The target is an Xcc1710-like domain-containing protein from Gammaproteobacteria, and the binder is a nanobody, a single antibody domain of 115 residues. Everything said here about binding is inferred by computation; none of it has been observed in an experiment. Residues are numbered sequentially along each chain as shown.

Target sequence: MKLHAEKGSGNYIQSATRDAVLISGTSYTLPVIVSVDRIITGWAPRPIADLKLDDFQMALDLAPEVILLGTGTLHRFASNRLVTTIMSRGVGFEVMANDAACRTYNVLAAEDRRVVAALLLGP
Starting binder sequence: EVQLVESGGGLVQTGDSLRLSCAASGSIFSILLMAWFRQAPGKQRELVARVSIGGRTKYADFAKVRFTISRDTAKQTVYLQMSSLRPEDTAVYYCAVRDEQGQYWGQGTQVTVSS

This is the structural model for those sequences.
């Protein structure tokens, strides 16, 4: 159950497994985009090998300083073209396994940086 | 597990000052944020102020002028200096700490401001 019991607390990521991400007490079993004040479900990205700029439009609409792409339990690579295209928009783009993405998100969010984590599931 | 001990609450009069303390122990991870929240009866728990490991502070609008948050990193302790207290500040004040793995809450300390 997602409640607004704690006004001003902001979203934080507690864990990520192969099958789920725990964000502020709620488990998400599909790929998810998170910022301090938004959680976007229904993000249906292409497989990582086929990711394009428009897969990140929802994340970009949050006006981030940096997008963290979490690739699941294992580090996987995004195409150089995708990375270059997003960075040409003045947005940092970091690709890492989900455990690193969750920790990096929590650190940046705690410092009030405009970070967005886009988390895939799986291996 | 992180343990939080609040102190400094009590009954005071309108216009008084009060300083709350919260000592954190038991965390094996870096503490990223220390914060004070408050909850009046029947109301949602709300942020009063927070301070990050890097020293950045953030205050709720009602607290910006009258309250000051600070931390002592060596003692793992956060303070809330409250000045010019008003009856609407009456609430249970909760210490909160966020580390890399979660957010933890103290038991709360009652602050009551009489007319």
């Amino acid at each position: 159950m997602k409640l607004h019991a704690e006004k001003g607390s902001g979203n934080y990521i507690q864990s990520a497994t192969r099958d789920a991400v725990l964000i502020s007490g709620t488990s998400y079993t599909l790929p998810v985009i998170v910022s301090v004040d938004r959680i976007i479900t229904g993000w249906a990205p292409r497989p990582i090998a086929d990711l394009k700029l428009d897969d990140f439009q929802m994340a970009l609409d949050l006006a981030p300083e940096v997008i963290l792409l979490g690739t699941g339990t294992l580090h996987r690579f995004a195409s150089n073209r995708l990375v270059t295209t997003i960075m040409s928009r003045g947005v940092g783009f970091e690709v890492m396994a989900n455990d690193a993405a969750c920790r990096t998100y929590n650190v940046l969010a705690a410092e009030d940086r405009r970070v967005v984590a886009a988390l895939l599931l799986g291996p | 597990e992180v343990q939080l001990v609040e102190s400094g609450g009590g009954l005071v009069q309108t216009g008084d000052s009060l300083r709350l303390s919260c000592a954190a122990s038991g965390s094996i991870f870096s503490i990223l944020l220390m914060a004070w929240f408050r909850q009046a009866p029947g109301k949602q728990r709300e942020l009063v102020a927070r301070v990050s490991i890097g020293g950045r502070t953030k205050y709720a609008d009602f607290a910006k002028v009258r309250f000051t948050i600070s931390r002592d990193t060596a003692k793992q302790t956060v303070y809330l200096q409250m000045s010019s207290l008003r009856p609407e500040d009456t609430a249970v004040y909760y210490c909160a700490v966020r580390d890399e793995q979660g957010q933890y809450w103290g038991q709360g300390t009652q602050v009551t401001v009489s007319s």

In the computed pose, the nanobody sits against two neighboring pieces of the target: a helix running through R103, N106, V107, A110 and E111 to D112 just beyond it, and a loop from H4 to I13. Its three variable loops, CDR1 to CDR3, share the work with the framework. In CDR1, L32 rests on N106 and V107, and L33 on A110. In CDR2, R50 forms a salt bridge with D112, while S52, G54 and R56 hydrogen-bond at E111. In CDR3, R98 and Q103 hydrogen-bond to S9 and lie against Y12. Framework residues Q44, R45, L47 and W105 line the loop from H4 to G8, and F37 meets S9.

The first candidate carries K58R + E100Q. Binder K58, in CDR2, comes only loosely near target D112; E100, in CDR3, is just as loosely placed by R103 and N106. The candidate is expected to enhance affinity by a large margin, and it becomes the best design so far. R58 now forms a salt bridge with D112, and Q100 hydrogen-bonds to N106 and to the backbone of R103. A likely reason is that both new side chains find polar or charged partners, though the pair can't be split into separate contributions.

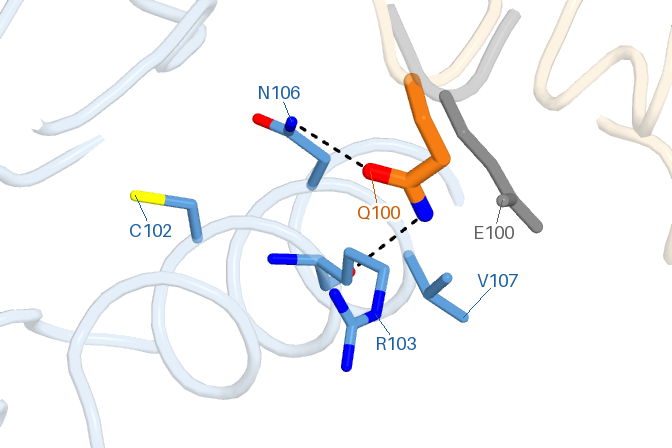
Close-up of E100Q, with the old side chain gray, the new one orange and the target's C102, R103, N106 and V107 blue. Each close-up shows one of several predicted models, with close polar atoms joined by dashes; some don't hold up in repeat predictions, and the text doesn't count them.

Next comes Q100S, a single change in CDR3. Q100 lies against R103, bonding to its backbone and to N106. By the model, this candidate is far less likely to bind, so Q100 stays. S100 keeps only a hydrogen bond from its own backbone to N106. Serine is probably too short to replace what glutamine's longer side chain does here.

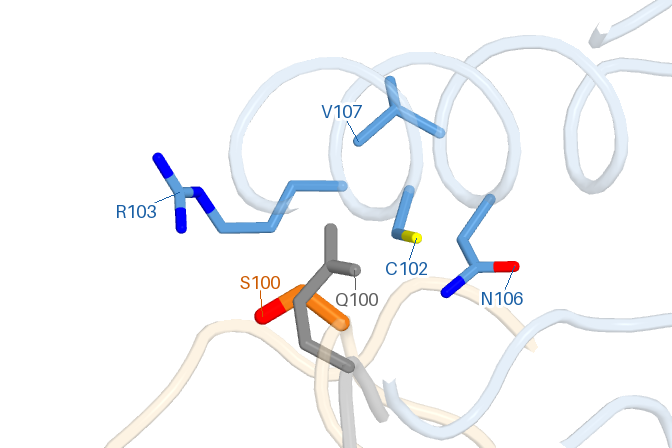
Close-up of Q100S, with the target's C102, R103, N106 and V107.

The next candidate changes two neighbors in CDR2, I53S + G54S. I53 makes slight contact with target E111, and G54 offers E111 a hydrogen bond from its backbone. The candidate scores above the best design so far, a plain gain in predicted binding, and both changes are carried forward. Both serines now hydrogen-bond to E111, and position 54 keeps its backbone bond. Small hydroxyl side chains plausibly suit an acidic residue better than isoleucine's greasy one, but the two changes arrive together.

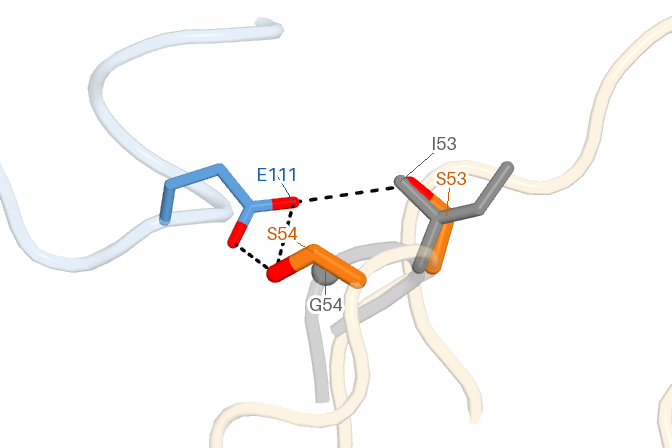
Close-up of I53S and G54S, with the target's E111.

L33Y follows, in CDR1. L33 rests on A110 of the target's helix. The candidate is more likely to bind, by the model, and Y33 joins the best design so far. Y33 leaves A110 and lies against Y12 in the target's loop, while R50 gains a hydrogen bond to Y12. R98 gives up its bond to the backbone of S9. Contact between two aromatic rings may outweigh that loss.

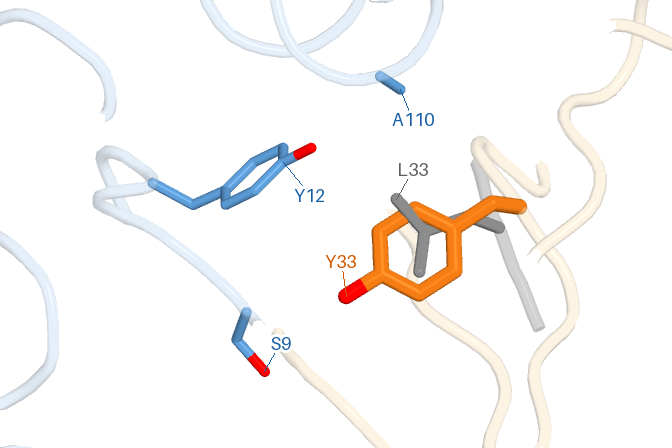
Close-up of L33Y, with the target's S9, Y12 and A110.

The next candidate pairs R50E in CDR2 with R98Y in CDR3. R50 holds D112 by a salt bridge and hydrogen-bonds to Y12 and the backbone of A109; R98 lies against Y12. The pair is expected to reduce affinity greatly, and the best design so far is unchanged. The model settles on no trustworthy placement, so there are no new contacts to read. A negative E50 would be expected to repel D112, but the share of R98Y is unknown.

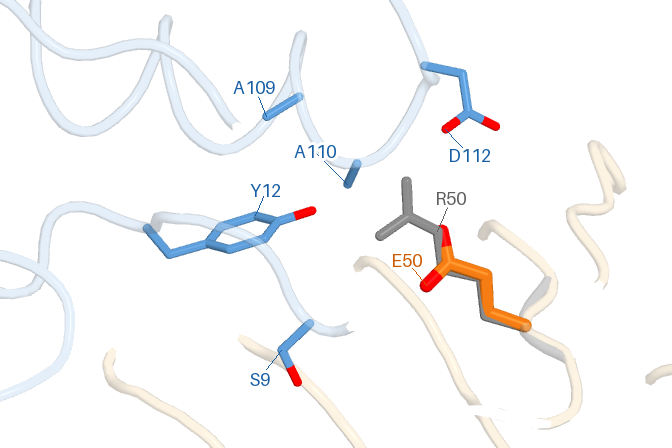
Close-up of R50E, the variant laid onto the earlier design's pose, with the target's S9, Y12, A109, A110 and D112.

R50F + R56Y puts two aromatic residues into CDR2. R50 has the contacts just described, and R56 both touches D112 and forms a salt bridge with it. The candidate scores far below the best design so far, which keeps both arginines. Again the predicted pose is too uncertain to interpret. Two positive charges facing D112 are gone, which is a probable cause, with the blame undivided.

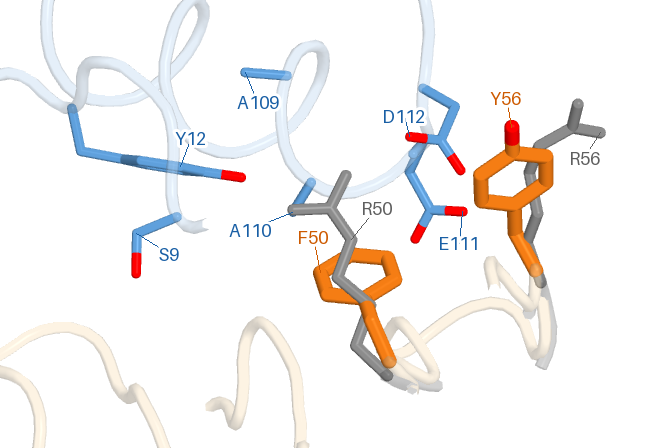
Close-up of R50F and R56Y, the variant laid onto the earlier design's pose, with the target's S9, Y12, A109, A110, E111 and D112.

S52R + S54T also falls in CDR2. Both serines hydrogen-bond to E111, S54 through its backbone as well as its side chain. Predicted binding drops sharply, and the serines remain. No reliable pose emerges. Arginine's opposite charge might have been thought to favor E111, so size is the likelier problem: R52 is far bulkier than serine. The contacts can't confirm this, nor clear S54T.

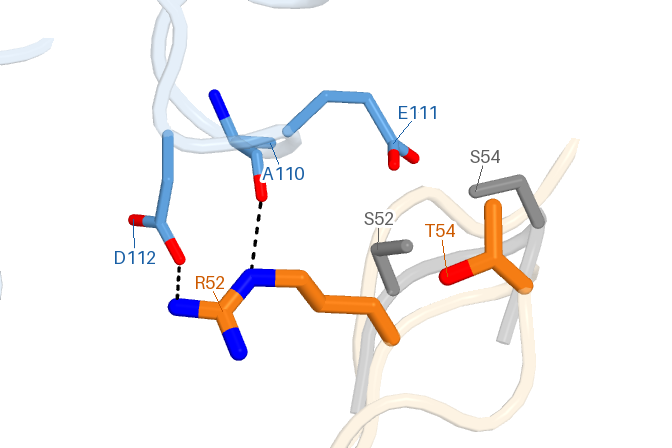
Close-up of S52R and S54T, with the target's A110, E111 and D112.

F29S + Q101W joins a CDR1 change to a CDR3 change. F29 has no lasting contact with the target, and Q101 only grazes Q14. This candidate is less likely to bind, by the model, and is not carried forward. Neither new residue settles against the target, and nearby Q100 loses its bond to the backbone of R103. A bulky tryptophan beside Q100 may disturb it, though F29S could also contribute.

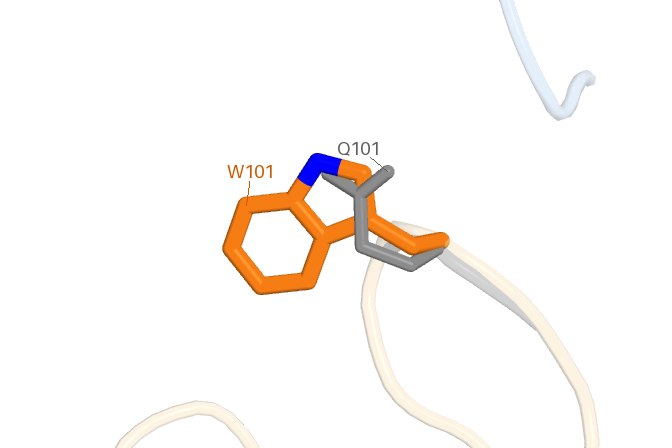
Close-up of Q101W, with no target residue close enough to be drawn.

S54R is a single change in CDR2, where S54 bonds to E111 through backbone and side chain. It is expected to reduce affinity, and S54 stays. R54 keeps the backbone bond and lies against E111, but no salt bridge appears. Opposite charges alone evidently do not guarantee a gain; the larger side chain may fit less comfortably.

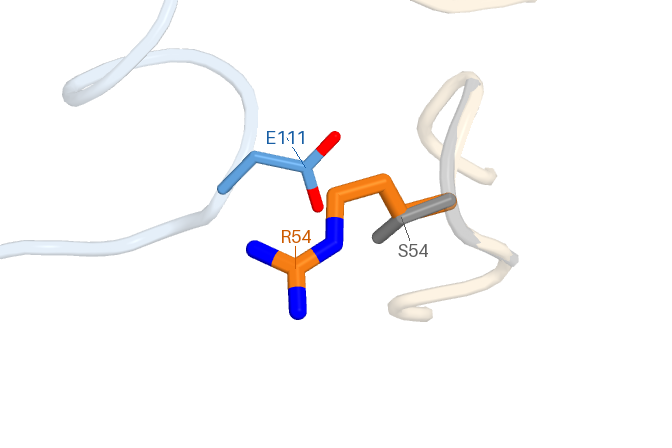
Close-up of S54R, with the target's E111.

Q100K returns to CDR3 and the residue that bonds to N106 and to the backbone of R103. The candidate scores far below the best design so far, and Q100 is kept. K100 finds no lasting contact. Y33 shifts from Y12 to A110, R50 loses its bond to Y12, and Q103 its bond to S9. Lysine's positive charge close to the target's positive R103 is a likely source of trouble.

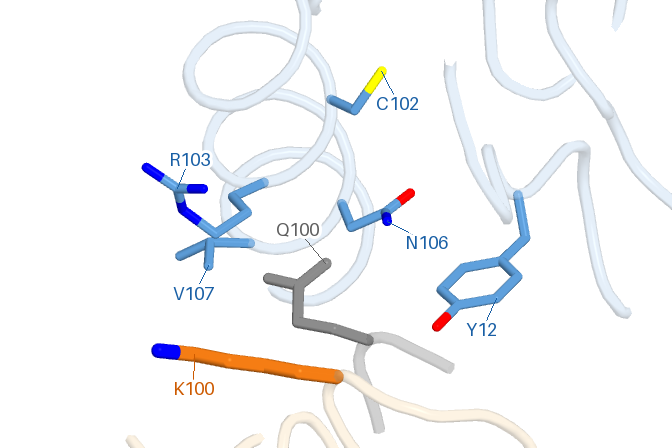
Close-up of Q100K, with the target's Y12, C102, R103, N106 and V107.

G102N changes a CDR3 glycine that has no lasting contact with the target. Predicted affinity falls, plainly but not drastically, and G102 remains. N102 touches nothing steadily either, and the only listed shift is Q44 trading the backbone of H4 for that of A5. The contacts do not explain the result; glycine's unusual flexibility may matter to the loop.

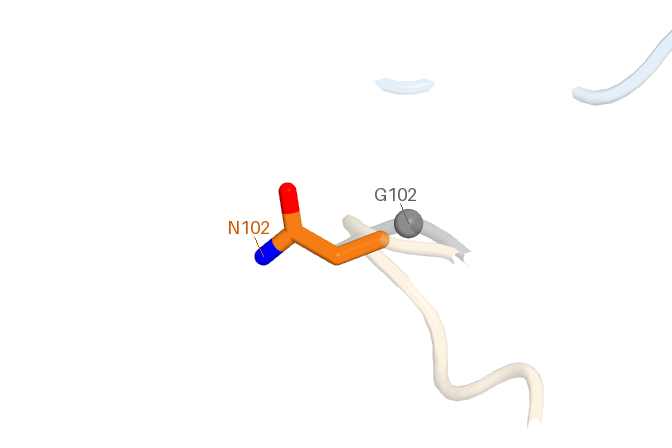
Close-up of G102N, with no target residue close enough to be drawn.

S30I + Q101W combines CDR1 and CDR3 again. S30 has no steady target contact, and Q101 only skims Q14. By the model this candidate is much less likely to bind, and it is set aside. W101 does gain ground, lying against Q14 and L22 with a backbone bond to Q14. Meanwhile L32 leaves V107, Y33 leaves Y12, and R50 loses its bond to Y12. The new contacts seem to come at the expense of the established ones, whichever change is responsible.

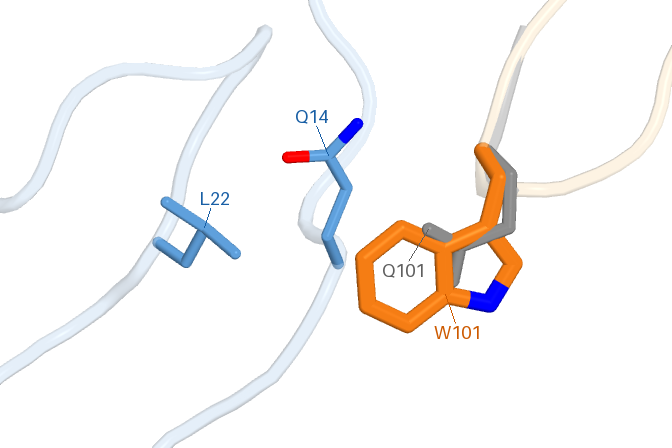
Close-up of Q101W, the old binder laid onto the new pose, with the target's Q14 and L22.

S54Y + Q101I follows, one change in CDR2 and one in CDR3. S54 bonds to E111 twice over, and Q101 sits at the edge of contact with Q14. A large loss of affinity is expected, so neither change is adopted. Y54 lies against E111 without a hydrogen bond, and I101 gains a backbone bond to Q14. Both Y33 and R50 lose their contacts with Y12. Tyrosine's bulk at position 54 is a possible cause, not an isolated one.

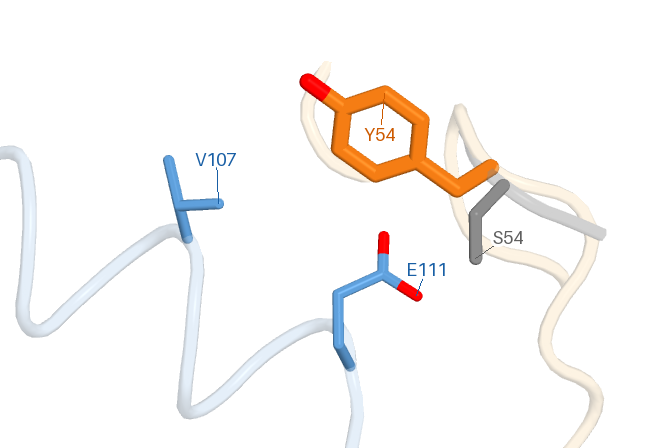
Close-up of S54Y, with the target's V107 and E111.

S54G restores the starting glycine at position 54 alone, removing the side chain that bonds to E111 but not the backbone that does the same. The candidate scores level with the best design so far, which keeps S54. G54 retains its backbone bond, and S52 now lies against E111. The serine side chain's extra bond therefore seems to add little in this setting.

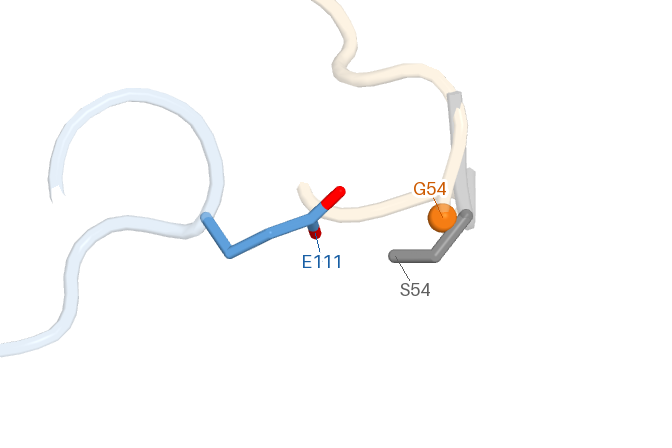
Close-up of S54G, with the target's E111.

S52T + R56K makes two conservative changes in CDR2. S52 hydrogen-bonds to E111; R56 forms its salt bridge with D112. Even so, the candidate is expected to bind far less well, and both originals stay. T52 keeps the E111 bond, but K56 turns to E111 and its backbone, leaving D112. Y33 and R50 also lose Y12. Lysine keeps the charge but evidently not arginine's salt bridge, a plausible though unisolated reason.

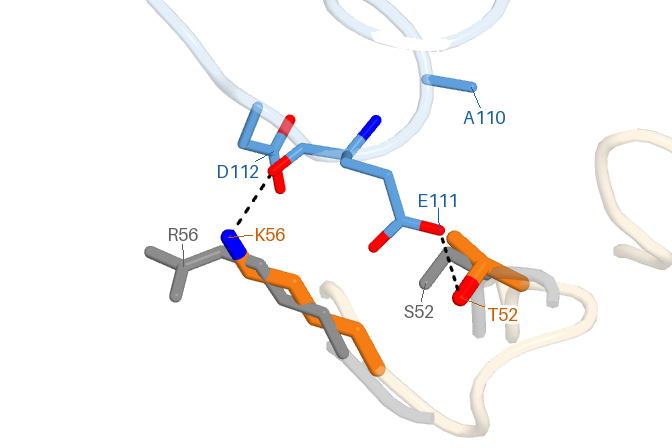
Close-up of S52T and R56K, with the target's A110, E111 and D112.

R98K is a single, charge-preserving change in CDR3, where R98 lies against Y12. It scores far below the best design so far, and R98 is retained. K98 still meets Y12, yet Y33 and R50 lose that residue and Q103 loses S9. Arginine's flat, broad charged group probably suits the tyrosine ring better than lysine's slimmer end.

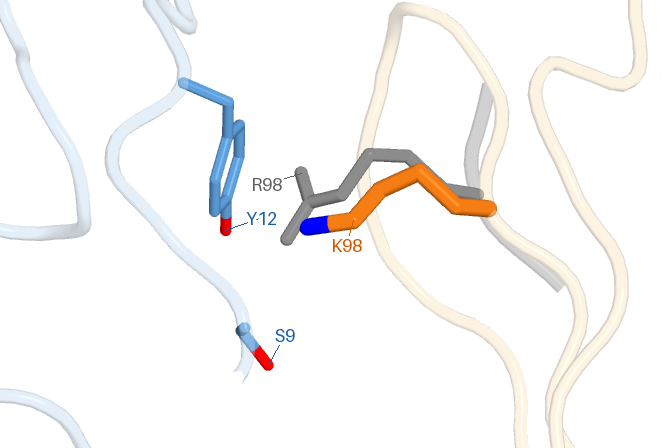
Close-up of R98K, with the target's S9 and Y12.

R50L + R56I replaces two CDR2 arginines with greasy residues. Both arginines form salt bridges with D112, and R50 also bonds to Y12 and the backbone of A109. By the model, binding becomes much less likely, and the arginines stay. No placement is firm enough to supply new contacts. Uncharged side chains cannot answer D112's negative charge, which fits the drop without dividing it between the two.

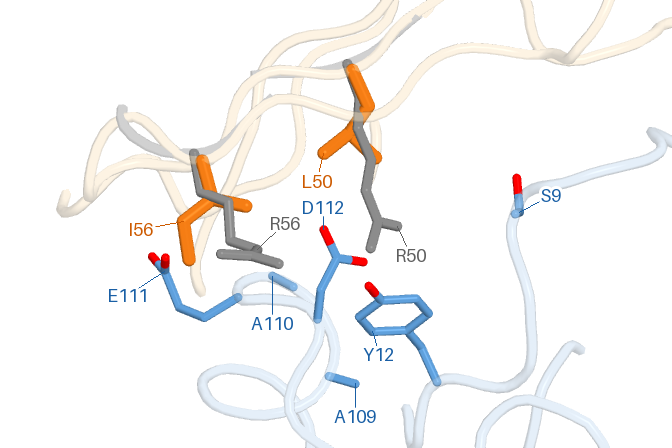
Close-up of R50L and R56I, the variant laid onto the earlier design's pose, with the target's S9, Y12, A109, A110, E111 and D112.

Y33N tests CDR1 alone, where Y33 lies against Y12. The candidate is expected to reduce affinity, and Y33 holds its place. N33 hydrogen-bonds to the backbone of A110, but R50 gives up its bonds to Y12 and the backbone of A109. Asparagine offers polarity without an aromatic ring, which likely matters next to Y12.

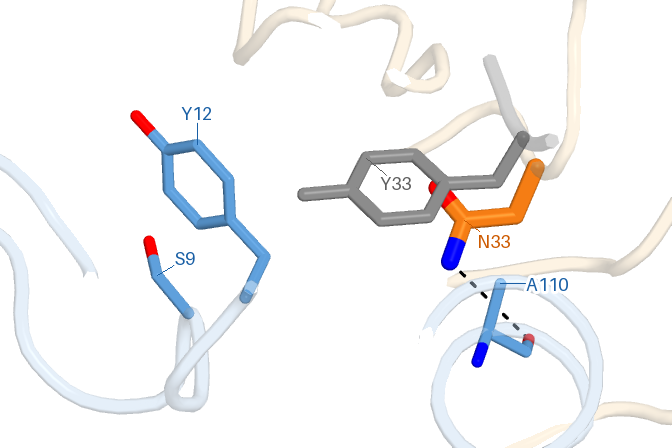
Close-up of Y33N, with the target's S9, Y12 and A110.

S53T + R98S pairs CDR2 with CDR3. S53 now makes only faint contact with E111, while R98 covers Y12. Predicted affinity falls heavily, and the best design so far stands. T53 behaves much as S53 did, but S98 reaches nothing steadily, Y33 comes away from Y12, and Q44 loses contacts with H4 and E6. The short S98 is the likelier culprit, though the pair leaves some doubt.

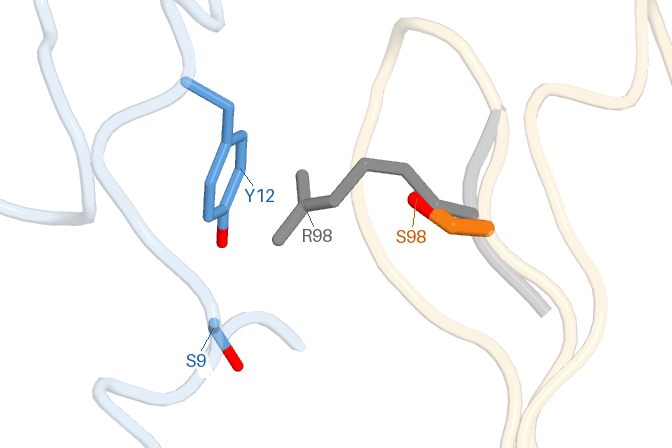
Close-up of R98S, with the target's S9 and Y12.

The overall best is thus the starting design with L33Y, I53S, G54S, K58R and E100Q, and its predicted binding is far stronger than the start's.

Final binder sequence: EVQLVESGGGLVQTGDSLRLSCAASGSIFSILYMAWFRQAPGKQRELVARVSSSGRTRYADFAKVRFTISRDTAKQTVYLQMSSLRPEDTAVYYCAVRDQQGQYWGQGTQVTVSS

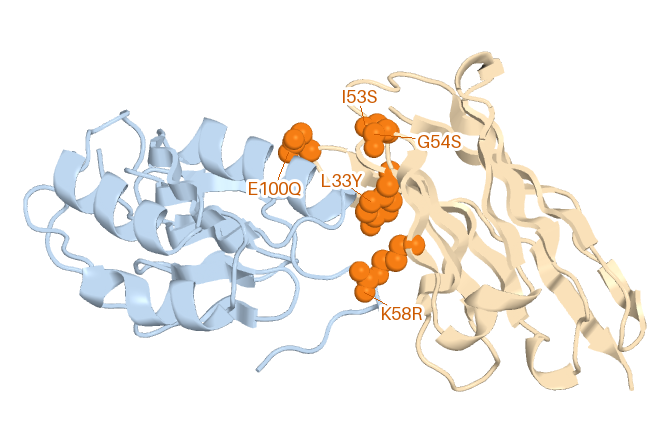
The whole final complex, target pale blue and binder pale orange, with the side chains that differ from the start as orange spheres.

What the predictions favor is a binder that meets three features of this target. The first is the acidic end of the helix. D112 calls for positive charge, supplied by arginines at 50, 56 and 58. Every replacement tried at 50 or 56 fares far worse, but always in a pair, so their separate weights are unknown; R58 likewise arrives with Q100. Beside them, E111 accepts small residues: serine at 52, and serine or glycine at 54, where arginine alone is worse. Serine at 53 is compatible, but its own share is unproven.

The second is Y12, which favors an aromatic tyrosine at 33 over leucine or asparagine, and arginine at 98, where even lysine falls far short. The third is the stretch around R103 and N106, which favors a neutral side chain with glutamine's reach at 100; serine and lysine both fail there by a wide margin. Framework contacts along H4 to G8 support the pose but are never tested directly.

The predictions advise against removing positive charge near D112, adding it near R103, or crowding E111 with bulk. They also give no support to large greasy residues at 101, though these were tried only in pairs, and they favor leaving G102 alone. A new contact at the edge is worth little if those at Y12 are lost.